# Substitutions in an antibody Fv directed at a Desulfosporosinus spore coat protein

Target, a spore coat protein from Desulfosporosinus (possibly one domain of it): MPVPNQSLTPYELVELHELLSMEVMEMKKLRSSSTTLPEGSQLASYIDDVVKTKEQHIGELKQFISSGVLQ

Starting Fv, with heavy (H:) and light (L:) chains each numbered sequentially: VH: QVQLVQSGAEVKKPGASVKVSCKASGYTFTLNYMHWVRQAPGQGLEWMGYILPGNSYTKYNEKFKGKATMTSDTSASTAYMELSSLRSDDTAVYYCAREPEDGISPLDYWGQGTTVTVSS VL: DIVMTQSPSTLSASVGDRVTITCKASQSIDIILAWYQQKPGKAPKLLISDANILESGVPSRFSGSGSGTEFTLTISSLQPDDFATYFCQQYYSYPRTFGQGTKLEIK

Predicted starting complex, target first:
């Protein structure tokens, strides 16, 4: 979806790449932690939900970075 | 079917330049990082940098700044790497390789490699 | 730069053997490590991502383990097709760096 009249400055682009890296790293740490928890536990389920939300936000952020537009 | 098809082997003299191409198909070219990796004869693998074709953002291994220039042509779904001021120690196989759009990922698809030979 | 050190540099083994290749990072990379297989004249092939996730189409005799600074690639029952050089790679921070490689020779 094009978003008219938006573009990223070089500075903003660097900052967004750094944010993407942090989000993905955090997601991977959470995913790894959930595999050590009792299957079906409330904490494991919560972490799974957080990971799914991060996956969506990471996807949206990456698309925004690559196209220079908001989705 | 993701495919990365690279340009053919090159033989160059010291001081020349070379531009290697990598044509991508089977995925959204603009949304995935394209990396370049070199392998000198009998040696290991060395990461050179990447480009994000959608906005041409690049990141280079400091070792190759000034040596390598990475560009892309989104209408042709093709990434390029130009090596300038070639020396004999630039002789290597150069690979393009894809990092999928899910952020921090390894290189899941590789081109067949382009041999660049620099001889005096 | 994060230095990745593989051991051994060369490994000789027989068909059916269990082999283990080790990769050590100069600082913690959590689980952000991949293993690649490269046969002579060919591009590397991704085997394992995030230390222990087997890529689609890779035989189940391959497995990975480890976190932090020490990682292993294991082939549970070596096959003739497994003759190759194996590389680990960290993609935790830039520049991304590879181990120097382990050449697996089949006796």
């Amino acid at each position: 979806m094009p978003v008219p009249n938006q573009s990223l400055t070089p500075y903003e682009l660097v900052e967004l790449h750094e944010l993407l890296s942090m989000e993905v790293m955090e997601m991977k740490k959470l995913r790894s932690s959930s595999t050590t928890l009792p299957e079906g536990s409330q904490l494991a389920s919560y972490i799974d939900d957080v990971v799914k939300t991060k996956e969506q936000h990471i996807g949206e952020l990456k698309q925004f970075i690559s196209s220079g537009v908001l989705q | 079917q993701v495919q990365l098809v690279q340009s053919g082997a090159e033989v160059k003299k010291p001081g020349a330049s070379v531009k290697v191409s990598c044509k991508a198909s089977g995925y959204t070219f603009t949304l995935n990082y394209m990396h370049w990796v070199r392998q000198a004869p009998g040696q290991g693998l060395e990461w050179m940098g990447y480009i994000l074709p959608g906005n041409s953002y690049t990141k280079y291994n400091e070792k190759f700044k000034g040596k390598a220039t990475m560009t892309s042509d989104t209408s042709a779904s093709t990434a390029y790497m130009e090596l300038s001021s070639l020396r004999s120690d630039d002789t290597a196989v150069y690979y393009c390789a894809r990092e999928p759009e899910d952020g921090i990922s390894p290189l899941d698809y590789w081109g067949q490699g382009t041999t660049v030979t620099v001889s005096s | 730069d994060i230095v990745m050190t593989q051991s051994p540099s060369t490994l000789s083994a027989s068909v059916g053997d269990r082999v283990t290749i080790t990769c050590k990072a100069s600082q913690s990379i959590d689980i952000i490590l991949a293993w690649y297989q490269q046969k002579p004249g060919k591009a590397p092939k991704l085997l394992i991502s995030d230390a222990n996730i087997l890529e689609s189409g890779v035989p189940s005799r391959f497995s990975g383990s480890g976190s932090g600074t020490e990682f292993t690639l294991t082939i549970s029952s070596l096959q003739p097709d497994d003759f190759a050089t194996y590389f680990c790679q960290q993609y935790y921070s830039y520049p991304r760096t590879f181990g120097q490689g382990t050449k697996l020779e089949i006796k």

All structures and binding changes reported here were predicted by computation, not observed in experiments.

## 1. H:L31N

The H:L31N mutant was assessed first, and its predicted binding was on par with that of the starting design, which remained the parent. In CDR-H1, H:Leu31 had rested against target Gln63, whereas asparagine made no persistent contact. The leucine contact therefore appeared to contribute little.

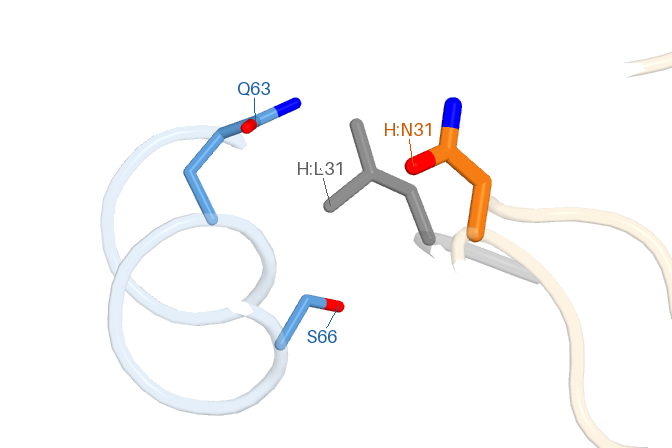
H:L31N near target Gln63 and Ser66, with the old side chain in gray, the new one in orange and target residues in blue. In every panel, a dashed line is a polar contact in that particular model; some don't hold up in repeat predictions, and the text doesn't count them.

## 2. H:T30A

Under H:T30A, the modelled interaction with the target was essentially unaffected, and the parent was kept. H:Thr30 in CDR-H1 had only grazed target Ser66, and alanine had no lasting contact. The pose shifted, bringing H:Ile104 against target Met25 while parting H:Leu31 from target Gln63 and H:Leu52 from target Ile65 and Ser66. The gain may have offset the losses.

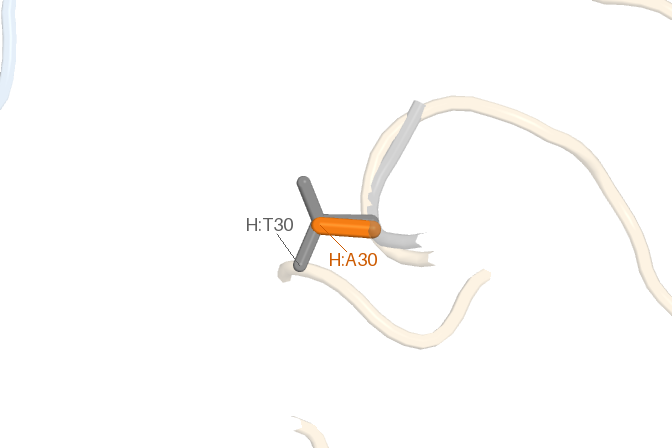
H:T30A, with the old binder overlaid on the new pose and no target residue close enough to draw.

## 3. H:N55P

The prediction for H:N55P was greatly improved binding, and this mutant became the parent. H:Asn55 in CDR-H2 had hydrogen-bonded to the backbone of target Ile65 and shared a backbone-to-backbone hydrogen bond with target Ser66. In a shifted pose, proline sat against target Pro10, Leu13 and Val14 instead.

Elsewhere, H:Leu31 exchanged target Gln63 for Ser66 and Val69. H:Leu52 reached target His17, while H:Tyr33 lost both its hydrogen bond and its packing with that histidine. The rigid, nonpolar proline ring plausibly suited the hydrophobic helical patch, although its own contacts could not be separated from the effect of the wider rearrangement.

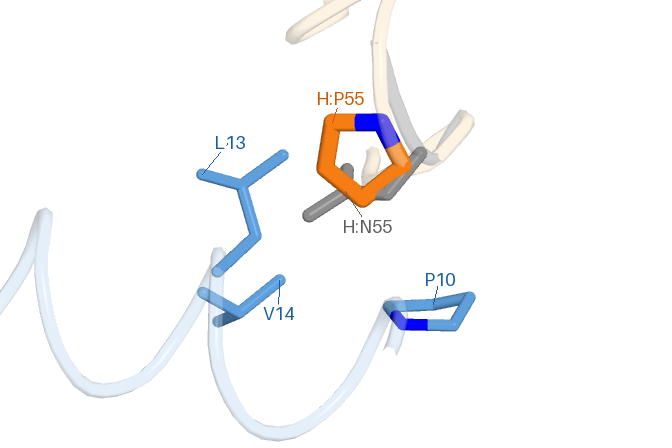
H:N55P with target Pro10, Leu13 and Val14, the old binder overlaid on the new pose.

## 4. H:I104V

Binding of the H:I104V mutant was computed to be stronger than that of the parent, and the substitution was carried forward. H:Ile104 in CDR-H3 had lain against target Ser21 and Met25, with a hydrogen bond from its backbone to target Lys28. Valine preserved these interactions and added target Val24.

Nearby, H:Glu101 gained contact with target Lys62. H:Asp102 lost its salt bridge to that lysine but met target Val24 and formed a backbone hydrogen bond to target Ser21, replacing one from H:Gly103. The smaller branched side chain may have let the loop settle more comfortably against the helix.

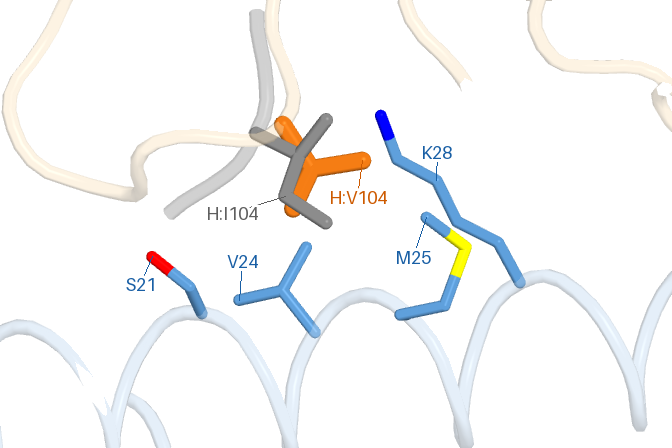
H:I104V with target Ser21, Val24, Met25 and Lys28.

## 5. H:E101M

With H:E101M, interaction with the target was predicted to be favoured, making this mutant the new parent. H:Glu101 in CDR-H3 had contacted target Leu20 and Lys62 without forming a salt bridge. Methionine kept both contacts and extended to target Ile65. H:Asp102 also regained its salt bridge to target Lys62, while H:Val104 lost contact with target Val24. A flexible hydrophobic side chain probably suited the leucine and isoleucine better than a carboxylate, which is costly to withdraw from water.

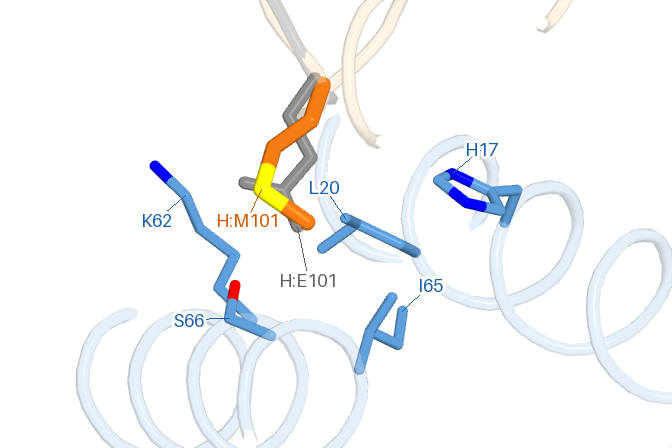
H:E101M with target His17, Leu20, Lys62, Ile65 and Ser66.

## 6. L:D50M

Modelling of L:D50M indicated severely impaired binding, and the substitution was dropped. L:Asp50 in CDR-L2 had lain against target Lys28 and formed a salt bridge with it; methionine retained only the packing. The backbone hydrogen bond from H:Val104 to the same lysine also disappeared, as did the hydrogen bond from L:Asp30 to target Ser32 and the contact of H:Leu31 with target Ile65. Depriving the charged lysine of polar partners was a likely cause.

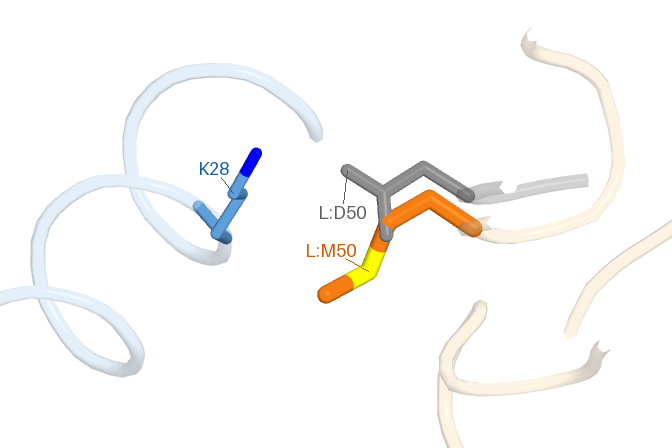
L:D50M with target Lys28.

## 7. H:S105Q

For the H:S105Q mutant, expected binding was comparable to that of the parent, which was retained. H:Ser105 in CDR-H3 had made only glancing contact with target Lys28, and the longer glutamine merely brushed target Val24 and Lys28. H:Met101 lost its contact with target Leu20. Neither polar side chain seemed to engage the target enough to matter.

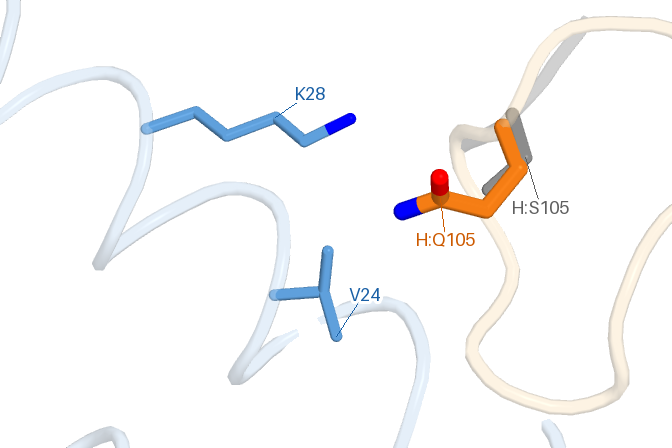
H:S105Q with target Val24 and Lys28.

## 8. H:L31Y

Under H:L31Y, the computed interaction was largely unaffected, so the parent stood. H:Leu31 had touched target Ile65 and Ser66, whereas tyrosine met only the serine. The aromatic ring found no new partner, and, as with asparagine earlier, this CDR-H1 position appeared tolerant of change.

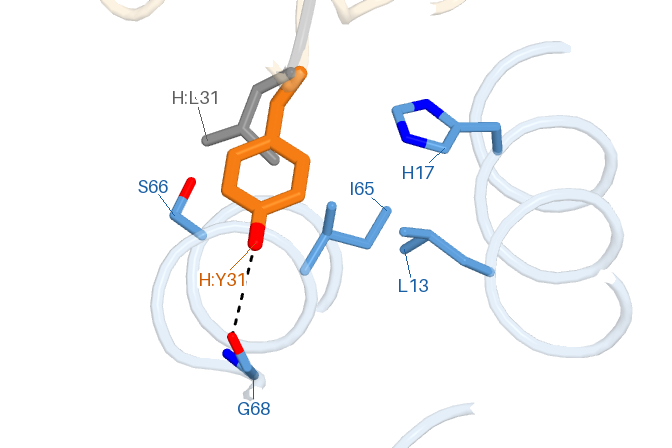
H:L31Y with target Leu13, His17, Ile65, Ser66 and Gly68.

## 9. H:Y57K

The model returned essentially unaltered binding for H:Y57K, which was not adopted. Both H:Tyr57 in CDR-H2 and its lysine replacement leaned on target Val14, and H:Val104 recovered contact with target Val24. The aliphatic part of lysine may have been an adequate stand-in for the ring.

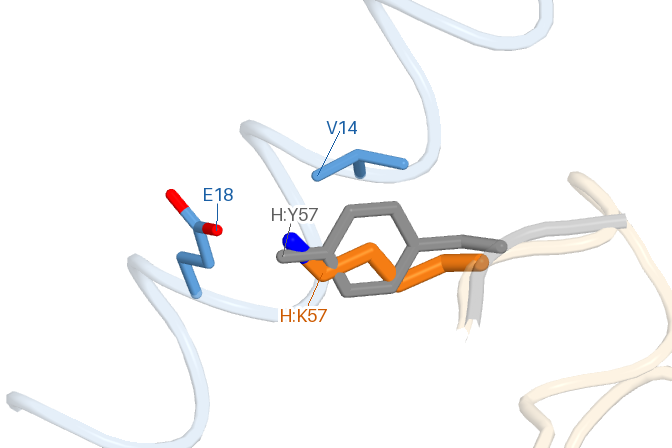
H:Y57K with target Val14 and Glu18.

## 10. H:G54S

The H:G54S mutant was predicted to bind about as well as the parent and did not replace it. H:Gly54 in CDR-H2 had no persistent contact, while serine came just within reach of target Leu13, His17 and Val69. There was apparently room for a small side chain, but little to gain from such marginal contacts.

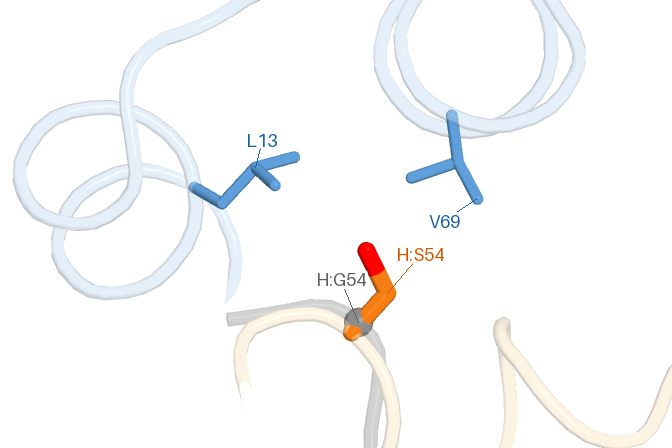
H:G54S with target Leu13 and Val69.

## 11. H:D102E

H:D102E left the modelled interaction about the same, and the parent was unchanged. H:Asp102 in CDR-H3 had rested against target Lys62 in a salt bridge. Glutamate maintained this arrangement and also reached target Val24. Either acid evidently could pair with the lysine, and the extra methylene brought no clear benefit.

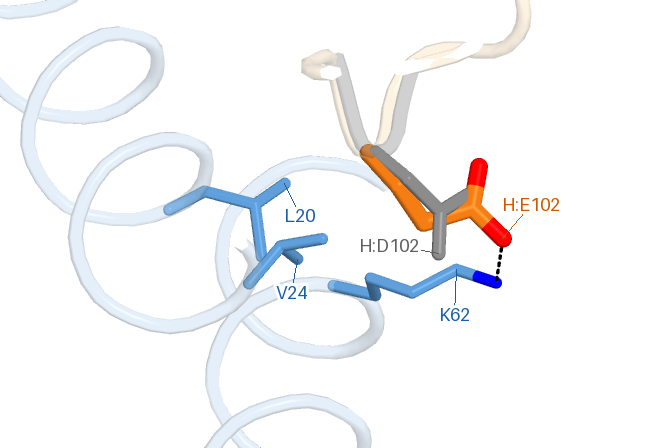
H:D102E with target Leu20, Val24 and Lys62.

## 12. L:D30A

The computed result for L:D30A was little change in binding, and the substitution was not kept. L:Asp30 in CDR-L1 had hydrogen-bonded to target Ser32, whereas alanine had no stable contact. That bond was probably worth little, as is common where water can replace a polar partner.

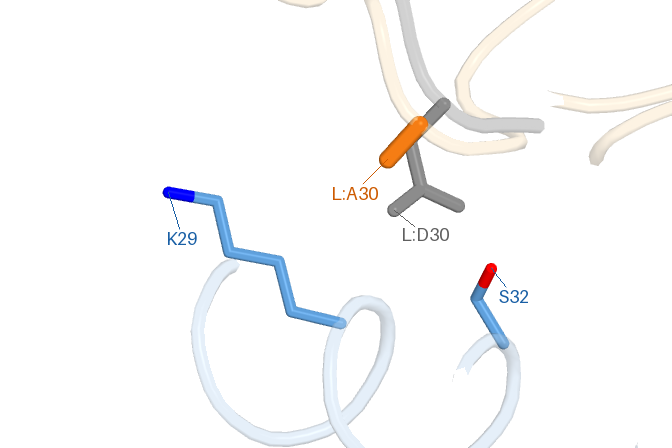
L:D30A with target Lys29 and Ser32.

## 13. L:Y92R

When L:Y92R was assessed, its predicted binding was level with that of the parent, which stayed in place. L:Tyr92 in CDR-L3 had contacted target Met25 and Lys29 and hydrogen-bonded to the latter. Arginine kept the methionine contact but placed a positive charge near the lysine, and L:Asp30 lost its hydrogen bond to target Ser32. These seemingly unfavourable changes did not explain the neutral outcome.

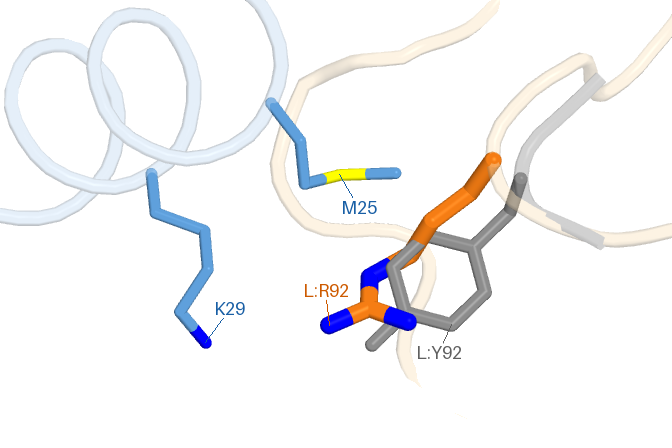
L:Y92R with target Met25 and Lys29.

## 14. H:G103L

Under H:G103L, interaction with the target was predicted to be strongly disfavoured, and the parent was retained. H:Gly103 in CDR-H3 had only skimmed target Ser21 and Val24, while leucine pressed against target His17, Leu20 and Ser21. The added contacts did not account for the result. Glycine permits close approach and backbone angles that other residues adopt poorly, so leucine may have crowded the helix or strained the loop.

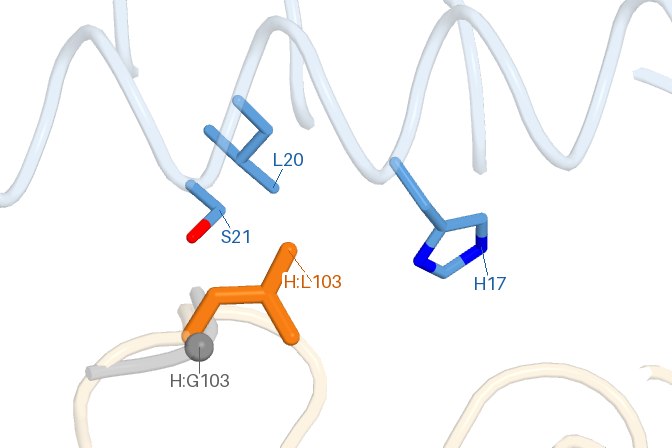
H:G103L with target His17, Leu20 and Ser21.

## 15. L:D50N

The prediction for L:D50N was broadly unaltered binding, and aspartate was kept. Asparagine stayed against target Lys28 and replaced the salt bridge of L:Asp50 with a hydrogen bond. Set beside the large predicted loss with methionine, this suggested that the lysine needed a polar partner here, though not necessarily a charged one.

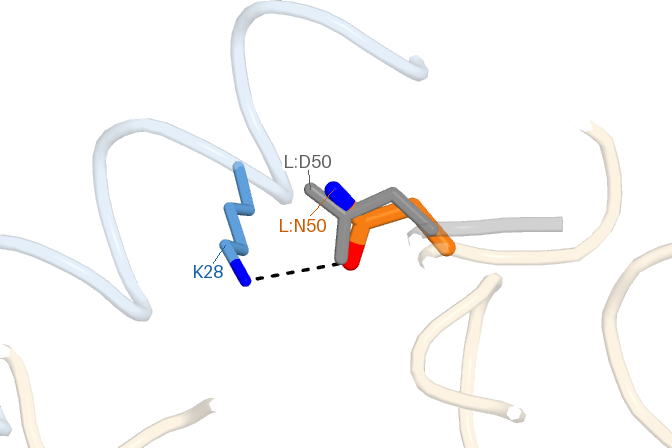
L:D50N with target Lys28.

## 16. H:V104T

Modelled binding of the H:V104T mutant was similar to that of the parent, and it was not carried forward. Like H:Val104, threonine contacted target Met25 and hydrogen-bonded through its backbone to target Lys28. At target Ser21, packing gave way to side-chain and backbone hydrogen bonds. Meanwhile, L:Asp30 lost its hydrogen bond to target Ser32, L:Ile32 its packing with target Met25, and L:Tyr92 its packing with target Lys29. These losses may have cancelled any benefit from the new bonds.

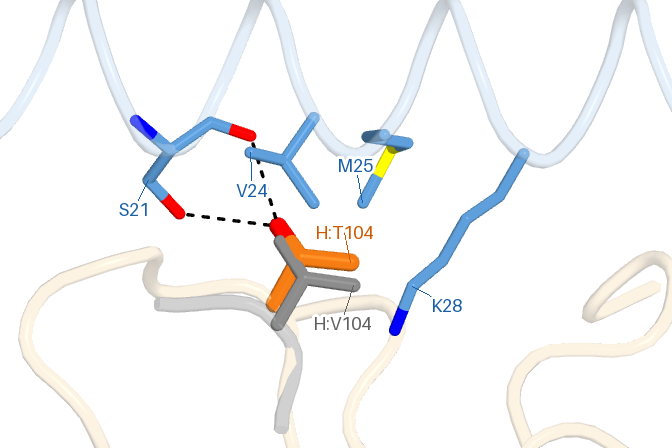
H:V104T with target Ser21, Val24, Met25 and Lys28.

## Final design and interface preferences

The best design was H:N55P+H:I104V+H:E101M. It was predicted to bind far better than the starting Fv, and its interface was modelled with confidence.

Final sequence: VH: QVQLVQSGAEVKKPGASVKVSCKASGYTFTLNYMHWVRQAPGQGLEWMGYILPGPSYTKYNEKFKGKATMTSDTSASTAYMELSSLRSDDTAVYYCAREPMDGVSPLDYWGQGTTVTVSS VL: DIVMTQSPSTLSASVGDRVTITCKASQSIDIILAWYQQKPGKAPKLLISDANILESGVPSRFSGSGSGTEFTLTISSLQPDDFATYFCQQYYSYPRTFGQGTKLEIK

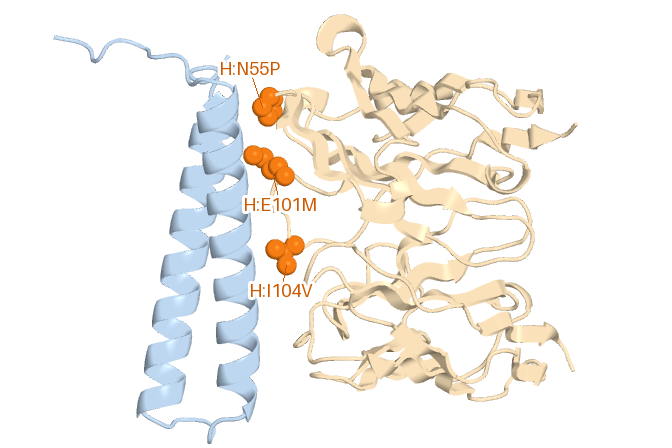
The final complex, with the target in pale blue, the binder in pale orange and the side chains from H:N55P+H:I104V+H:E101M as orange spheres.

The predictions favoured nonpolar heavy-chain residues against the hydrophobic parts of the target helices. H:Pro55 covered target Pro10, Leu13 and Val14, and H:Met101 spanned target Leu20, Lys62 and Ile65. Beside target Ser21 and Met25, a small branched residue was preferred, with H:Val104 ranking above isoleucine and level with threonine.

Target Lys28 and Lys62 were met by polar partners. For the former, these were the H:Val104 backbone and L:Asp50, where asparagine served about as well. For the latter, H:Asp102 and glutamate were interchangeable, although no uncharged residue was tried. H:Leu52, L:Ile31 and L:Ile32 added packing but were not varied.

The substitutions tried at H:Thr30, H:Leu31, H:Gly54, H:Tyr57, H:Ser105, L:Asp30 and L:Tyr92 made little predicted difference. The changes to avoid, according to the predictions, were a nonpolar replacement for L:Asp50 opposite target Lys28 and a bulky replacement for H:Gly103, even one that added contacts.